The target is a bacterial microcompartment protein that forms a homohexamer.

Target sequence: MVETKGLTAAIEAADAMVKSANVLLVGYERIGSGTVTVIVRGDVGAVKAATDAGAAAARHVGEVKAVRHSPPPYRC

Starting antibody Fv, with the heavy and light chains each numbered sequentially: VH: EVQLQQSGPELEKPGASVKISCMASGYDFDLGEMNWVKQSNGKSLEWIGNIHPVRGHARYNQKFKDKATLTVDKSSSTAYMQLKSLTSEDSAVYYCARIDLSGLGTSALDYWGQGTSVTVSS VL: DIVMTQSPATLSVTPGDRVSLSCRASQSISSYLHWYQQKSHESPRLLIKYASESVIPSRFSGSGSGSDFTLSINSVEPEDVGVYYCQNFQSLPLTFGSGTKLEIK

A model of the two together, with the target as the first chain:
């Protein structure tokens, strides 16, 4: 996942993620103070490629606060 | 309130192209991912691909990557699917369907268009 | 691609019956499965998401994880006639089962 300051940077990250790798875009989560998280799901290699591309794209538009390559916890 | 309105039925000859529209309303178009599904023989469902609305990046099922082209027009909140080089095997009902991206959803196709029938005559 | 196998192809029942529809994935998909209902001349409608989360409180319930999943209908009513599809969403391409047609005797 890629964590950004604001929704605009998160949307740019998501666009780059889906363009660069075969991942499933899960969605955007607002976690407070204007911080937005973009979450993708897929195999380890695809997730890594996507999050690297997404973080790079987001940095051109705004602030990247965190980048994580681990699969997120299952959601129920 | 979320609605997906598709264009009307198409009757075409082999070798022609057709472009189906799906006009979305009732949600922020940038926070929905548009998917397309083919229904053959009134039962068989196949995912064709999806399109991310912000810059119009599409991803395709490999079976359809040389058949379908997905685009969007954000100003009208409309998604399009073009099918080229039509054959009788392309005769089907085609649906657009949305995945909600506003929050951590389950990637479900929660709203569907009414379907567009495409008939390719011999 | 993940193949989704549904059984039976057709299920003929009497109103009031409790029924179960089977869906099997060709590999583990955890709980990344949805169920849809399609009535005659209508678009598919989301019934169950994430294997067991009902979209509306109803007679429909979902269970299972991994590769074996079940849609249960507590007490079948005439308006439940239609085709039921399971759908993988663990990975792309998204794939559907062949459907189970529910009909009244």
């Amino acid at each position: 996942m890629v964590e950004t300051k604001g929704l605009t940077a998160a949307i740019e990250a998501a666009d780059a993620m889906v363009k660069s790798a075969n991942v499933l875009l899960v969605g955007y989560e607002r976690i407070g103070s204007g911080t937005v998280t973009v979450i993708v799901r897929g195999d380890v290699g695809a997730v890594k490629a996507a999050t690297d591309a997404g973080a790079a794209a987001a940095r051109h538009v705004g602030e990247v606060k965190a980048v994580r390559h681990s699969p997120p916890p299952y959601r129920c | 309130e979320v609605q997906l309105q598709q264009s009307g039925p198409e009757l075409e000859k082999p070798g022609a192209s057709v472009k189906i529209s799906c006009m979305a309303s009732g949600y922020d178009f940038d926070l929905g991912e548009m998917n397309w599904v083919k229904q053959s023989n009134g039962k068989s469902l196949e995912w064709i691909g999806n399109i991310h609305p912000v810059r119009g990046h599409a991803r395709y099922n490999q079976k359809f990557k040389d058949k379908a082209t997905l685009t969007v027009d954000k100003s009208s909140s409309t998604a399009y699917m073009q099918l080229k080089s039509l054959t009788s095997e392309d005769s089907a009902v085609y649906y657009c369907a949305r995945i909600d991206l506003s929050g951590l959803g389950t990637s479900a196709l929660d709203y569907w268009g009414q379907g567009t029938s495409v008939t390719v005559s011999s | 691609d993940i193949v989704m196998t549904q059984s039976p192809a057709t299920l003929s029942v009497t109103p009031g019956d409790r029924v179960s529809l089977s869906c099997r994935a060709s590999q583990s998909i955890s709980s990344y499965l949805h169920w849809y209902q399609q009535k005659s001349h209508e678009s598919p409608r989301l019934l169950i998401k994430y294997a067991s989360e009902s979209v509306i409180p109803s007679r429909f319930s979902g269970s299972g994880s991994g590769s074996d999943f079940t849609l249960s209908i507590n007490s079948v009513e005439p308006e439940d006639v239609g085709v039921y599809y399971c759908q993988n969403f663990q990975s792309l391409p998204l794939t559907f089962g062949s459907g189970t047609k529910l009909e009244i005797k």

Every structure here is a model, and every gain, loss or tie in binding is computed rather than measured.

Round 1 changes heavy arginine 55 to lysine and heavy serine 107 to glutamine. The variant's predicted affinity for the target increases. The starting design has no reliable placement, but now heavy Lys55, in CDR-H2, forms a salt bridge with target Glu12 and rests against Asp15, both acidic helix residues. Heavy Gln107, in CDR-H3, lies against target Val26 and hydrogen bonds to Arg41. Either substitution could be responsible, and both enter the reference, the best design so far.

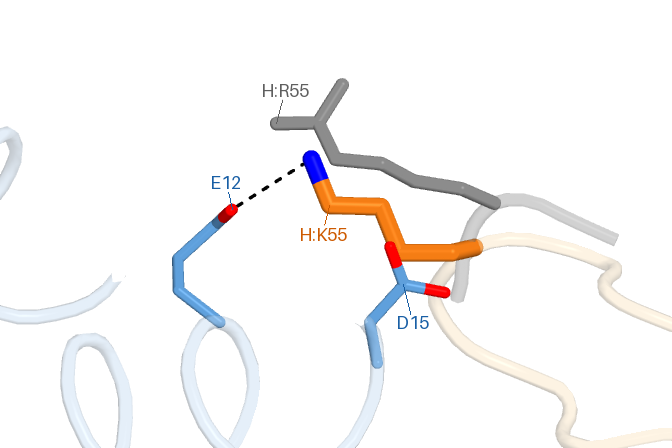
Heavy arginine 55 to lysine beside target Glu12 and Asp15, with the old side chain gray, the new one orange and target residues blue. Only one of the repeated predictions is pictured each time, with dashes for its possible hydrogen bonds; the text follows the consensus of the predictions, so the two can differ.

In round 2, with heavy serine 102 to asparagine and heavy leucine 104 to serine, the modelled hold on the target is essentially unchanged. Position 102 only grazes target Tyr28 with either residue. Ser104 gives up leucine's contacts with target Glu29 and Ile39, and the hydrogen bonds from heavy Gln107 and light Gln90 to Arg41 disappear. Light Phe89 gains contact with target Leu24, which may partly compensate. The reference stays.

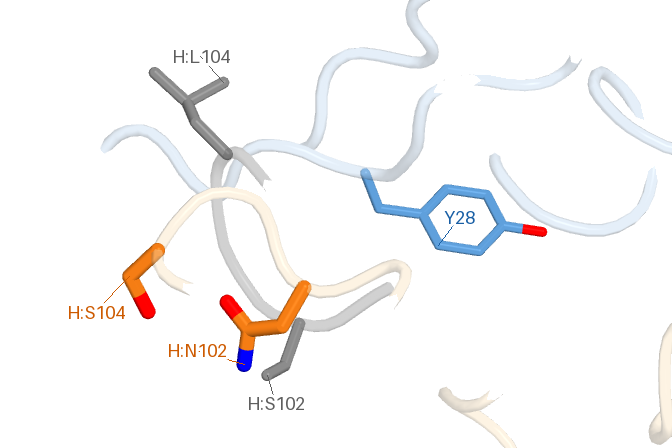
Heavy leucine 104 to serine and serine 102 to asparagine near target Tyr28, with the old binder laid onto the new pose.

Round 3 introduces heavy glycine 105 to phenylalanine and light phenylalanine 89 to glutamate, and predicted affinity falls. In the reference, heavy Gly105 brushes target Val26 and the light Phe89 backbone hydrogen bonds to Arg41. The variant cannot be placed with confidence, so the cause is uncertain: a ring may not fit where glycine sat, or a charge may be unwelcome at light 89. Neither is kept.

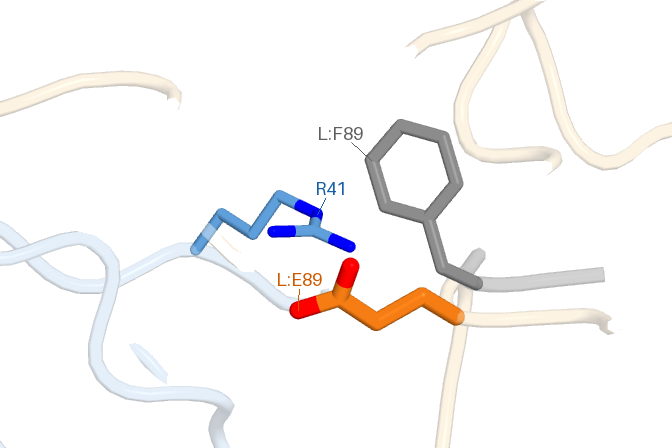
Light phenylalanine 89 to glutamate, with target Arg41.

Round 4 takes heavy histidine 52 to phenylalanine and heavy histidine 57 to tyrosine, a probable improvement in the model. Position 52 trades a hydrogen bond to target Tyr28 for packing against Val18 and Leu25. Position 57 keeps its contact with target Lys19 and adds Val18. Covering this nonpolar patch between helix and strand with larger, less polar rings plausibly outweighs the lost bond and heavy Leu101's lost contact with target Gly27. Both substitutions join the reference.

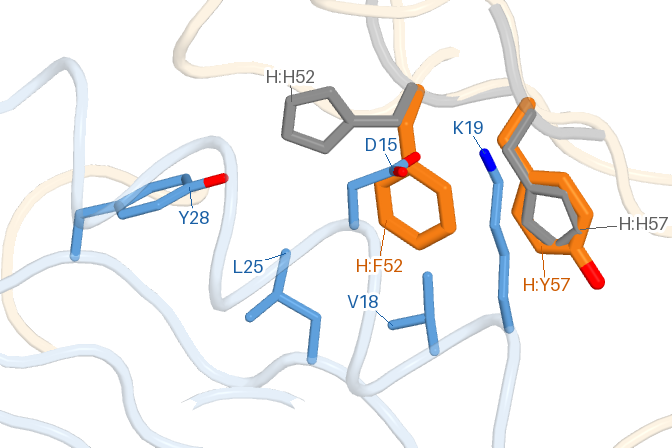
Heavy histidine 57 to tyrosine and histidine 52 to phenylalanine, with target Val18, Lys19, Leu25 and Tyr28.

For round 5, heavy leucine 104 to isoleucine and heavy glutamine 107 to serine, computed binding is steady. Ile104 adds target Ile39 to the existing Glu29 contact, and heavy Leu101 regains Gly27. The shorter Ser107 loses the bond to target Arg41 and only skims Val26. Gains may offset losses, or that bond may be dispensable. The reference is retained.

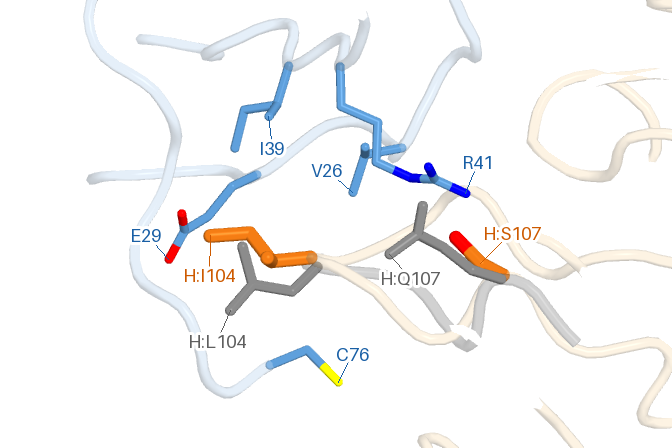
Heavy leucine 104 to isoleucine and glutamine 107 to serine, with target Val26, Glu29, Ile39 and Arg41.

Round 6 pairs heavy leucine 101 to tryptophan with heavy leucine 104 to isoleucine, and the variant's expected affinity decreases. Trp101 preserves leucine's contacts with target Leu25 and Tyr28, including a backbone hydrogen bond to Tyr28, and adds Gly27. Position 104 still meets target Glu29. The contacts do not explain the decline. Since Ile104 was tolerated in round 5, the bulky tryptophan is the likelier cause, though it is not tested alone. Both are dropped.

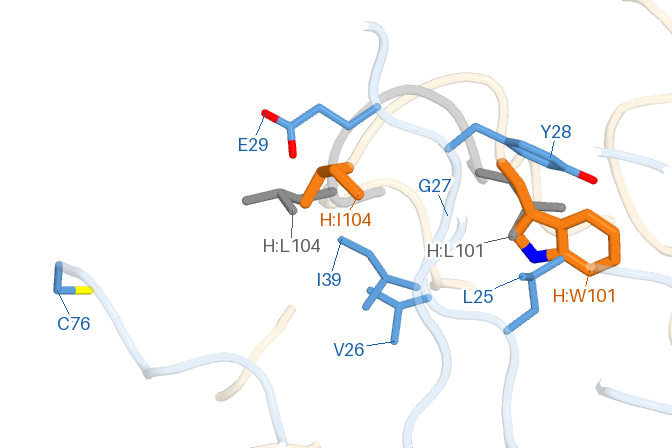
Heavy leucine 101 to tryptophan and leucine 104 to isoleucine, with target Leu25, Gly27, Tyr28 and Glu29.

In round 7, with light tyrosine 50 to valine, phenylalanine 89 to isoleucine and glutamine 90 to lysine, the predicted hold tightens. Light 50 has no lasting target contact either way, and light 89 and 90 keep their backbone bonds to target Arg41. The differences appear in CDR-H3: heavy Gly105 gains a backbone hydrogen bond with target Val26, Leu104 replaces Gln107 against Val26, and Leu101 reaches Gly27. The light chain may be letting this loop settle along the target's strand. All three substitutions carry forward.

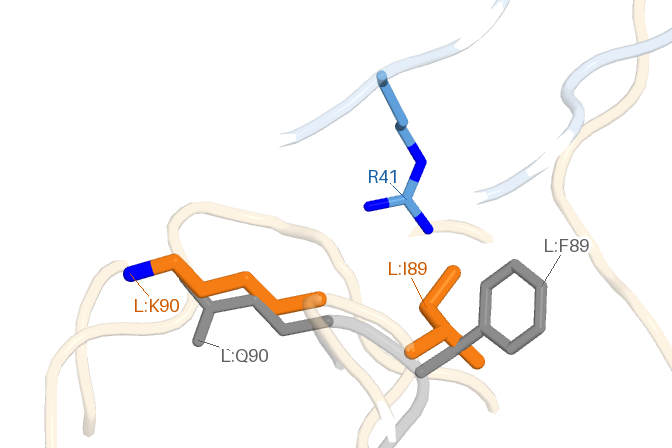
Light phenylalanine 89 to isoleucine and glutamine 90 to lysine, with target Arg41.

Round 8 introduces heavy glycine 32 to serine and heavy threonine 106 to serine, and computed affinity rises. Neither position, in CDR-H1 and CDR-H3 respectively, touches the target consistently before or after. An effect on loop shape is possible, but the contacts offer no explanation. This variant becomes the reference.

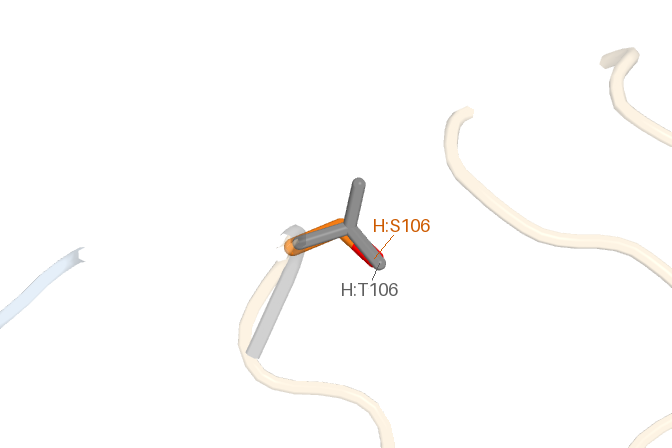
Heavy threonine 106 to serine, with no target residue close enough to draw.

Round 9 combines heavy valine 54 to threonine, leucine 101 to phenylalanine and glycine 105 to alanine, a large impairment by prediction. Thr54 still meets target Ile11, Phe101 adds Val26, and Ala105 keeps its backbone bond. Despite small gains elsewhere, heavy Gly103 loses its backbone bond with target Tyr28, heavy Leu104 leaves Glu29, and heavy Phe52 leaves Leu25. Extra bulk at 101 or 105 may push the loop out of position. None is kept.

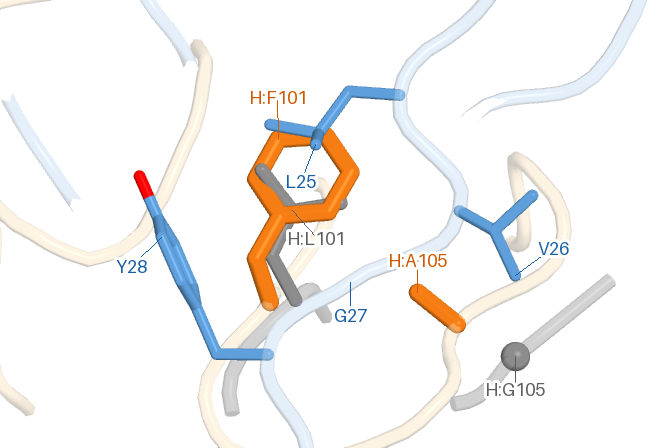
Heavy leucine 101 to phenylalanine and glycine 105 to alanine, with target Leu25, Val26, Gly27 and Tyr28.

For round 10, light serine 31 to asparagine and light lysine 90 to tyrosine, modelled binding is about level. Light 31 stays clear of the target, and Tyr90 makes the same backbone bond to target Arg41 as lysine. A main-chain contact can survive very different side chains, which probably explains the tolerance. The reference stands.

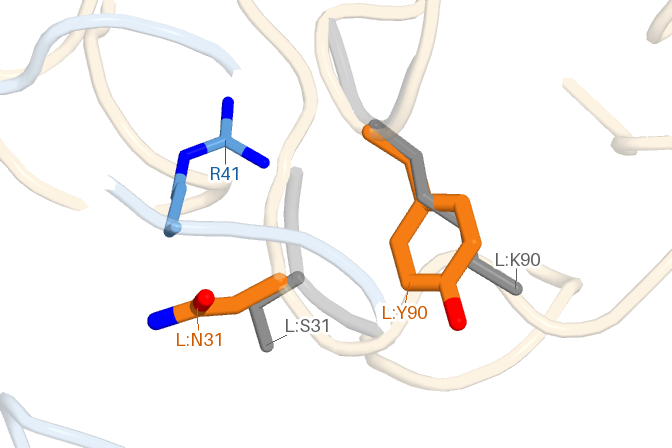
Light lysine 90 to tyrosine and serine 31 to asparagine, with target Arg41.

Round 11 changes heavy valine 54 to tryptophan and heavy lysine 55 to tyrosine. The variant's predicted affinity decreases. Trp54 extends from target Ile11 to Leu25, while Tyr55 lies against Ile11, Glu12 and Asp15 and replaces the Glu12 salt bridge with a hydrogen bond. Broader contact apparently cannot make up for the missing positive charge, although crowding by tryptophan is also possible. Both are discarded.

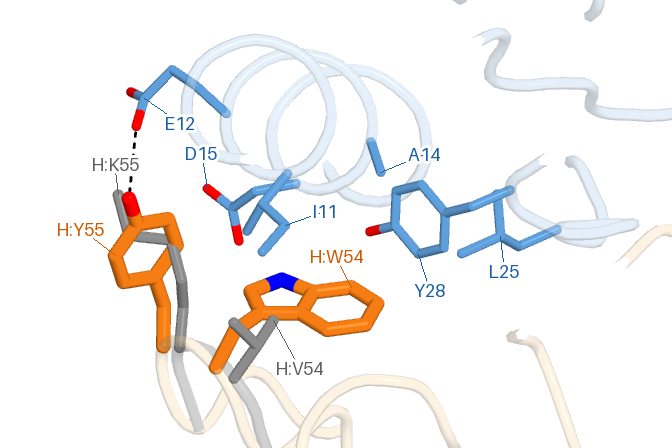
Heavy lysine 55 to tyrosine and valine 54 to tryptophan, with target Ile11, Glu12, Asp15 and Leu25.

In round 12, with heavy leucine 101 to threonine and heavy glutamine 107 to tryptophan, the predicted hold loosens sharply. In the reference, Leu101 spans target Leu25, Gly27 and Tyr28, and Gln107 hydrogen bonds to Arg41 and the Leu25 backbone. The variant has no dependable pose. Threonine may be too small and polar to replace leucine, or tryptophan too large for glutamine's space. The reference is unchanged.

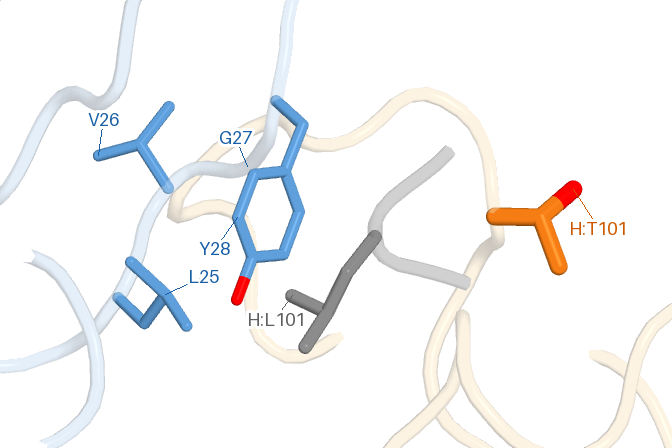
Heavy leucine 101 to threonine, laid onto the earlier design's pose, with target Leu25, Val26, Gly27 and Tyr28.

Round 13 introduces heavy lysine 55 to valine, glycine 103 to asparagine and leucine 104 to phenylalanine, and expected affinity falls steeply. Val55 still touches target Asp15 but cannot form the Glu12 salt bridge. Asn103 loses glycine's backbone bond with target Tyr28, perhaps because the loop needs a shape that glycine adopts more easily. Phe104 adds target Tyr28 and Thr37 to leucine's contacts, seemingly too little to repay these losses. All three are dropped.

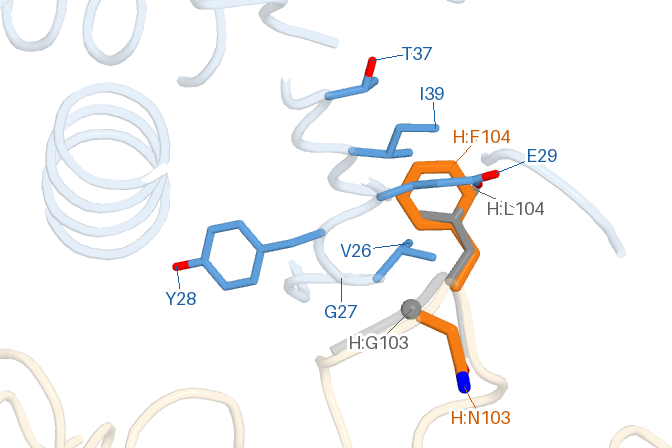
Heavy leucine 104 to phenylalanine and glycine 103 to asparagine, with target Val26, Tyr28, Glu29, Thr37 and Ile39.

Round 14 takes heavy leucine 31 to isoleucine, tyrosine 57 to arginine and leucine 101 to proline, a severe impairment in the model. Ile31 adds contact with target Ile11 and a backbone bond to Tyr28. Arg57 gains a salt bridge with target Asp15, but leaves Val18 and brings its positive charge close to Lys19. Pro101 keeps its Tyr28 contacts but loses Leu25 and Gly27, and heavy Leu104 comes away from Val26, Gly27 and Glu29. Lost strand packing and charge repulsion likely outweigh the new helix contacts. None carries forward.

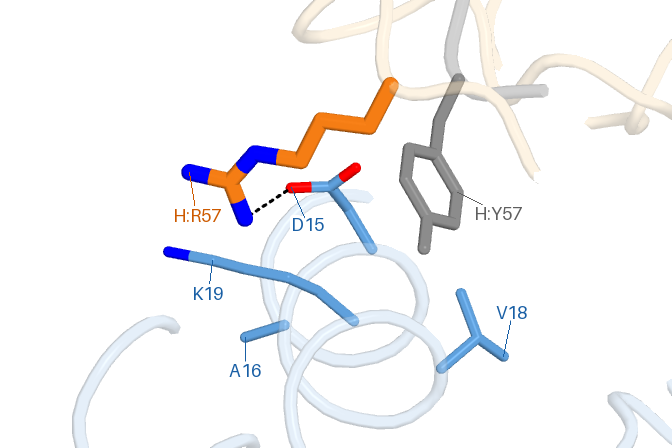
Heavy tyrosine 57 to arginine, with target Asp15, Val18 and Lys19.

For round 15, light lysine 90 to arginine and light leucine 92 to isoleucine, predicted binding is steady. Arg90 retains the backbone bond to target Arg41 and adds a salt bridge with Asp43. Ile92 only grazes target Asn22 and Leu24, where leucine sat against Leu24, and heavy Gln107 picks up that contact. The changes may cancel, and the reference stays.

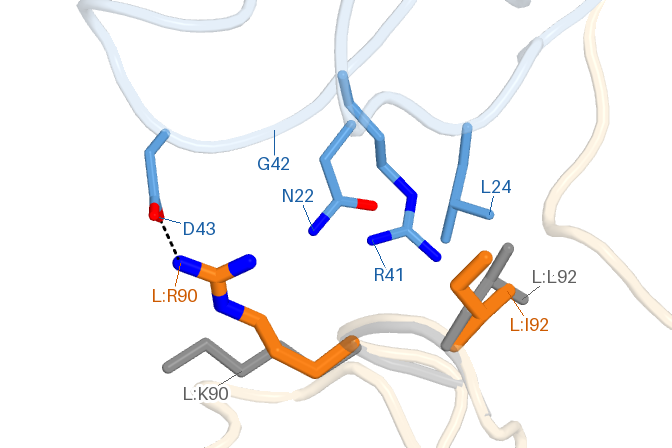
Light lysine 90 to arginine and leucine 92 to isoleucine, with target Asn22, Leu24, Arg41 and Asp43.

The best design overall comes from round 8 and carries the substitutions of rounds 1, 4, 7 and 8. It has a confidently modelled interface and is predicted to bind far better than the start.

Final sequence: VH: EVQLQQSGPELEKPGASVKISCMASGYDFDLSEMNWVKQSNGKSLEWIGNIFPVKGYARYNQKFKDKATLTVDKSSSTAYMQLKSLTSEDSAVYYCARIDLSGLGSQALDYWGQGTSVTVSS VL: DIVMTQSPATLSVTPGDRVSLSCRASQSISSYLHWYQQKSHESPRLLIKVASESVIPSRFSGSGSGSDFTLSINSVEPEDVGVYYCQNIKSLPLTFGSGTKLEIK

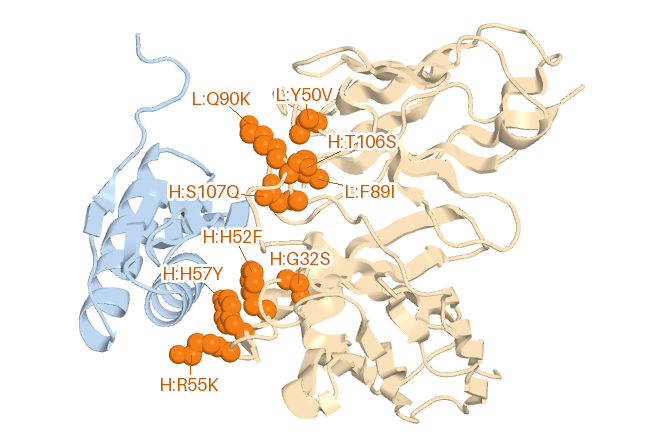
The final complex, with the target pale blue, the binder pale orange and side chains that differ from the start as orange spheres.

The predictions favor a binder that covers this target's helix and pairs with the neighboring strand, though no substitution was tested alone. On the helix side, they favor lysine at heavy 55 for target Glu12, aromatic rings at heavy 52 and 57 over Val18, Leu25 and Lys19, and aliphatic residues at heavy 31 and 54 against Leu7 and Ile11. Along the strand, they favor leucine at heavy 101 and glycine at heavy 103 and 105, whose backbones bond to target Tyr28 and Val26. Leucine at heavy 104 and glutamine at heavy 107 add contacts but seem more replaceable. Light 89 and 90 hold target Arg41 through their backbones, with isoleucine favored at 89 and considerable freedom at 90.

The changes to avoid, as far as these predictions go, are replacing heavy Leu101, adding side chains at the two glycines, removing the charge at heavy 55 and placing a positive charge beside target Lys19. Extra contact from a larger side chain is not enough to make a design score as a better binder, especially when it disturbs the backbone pairing.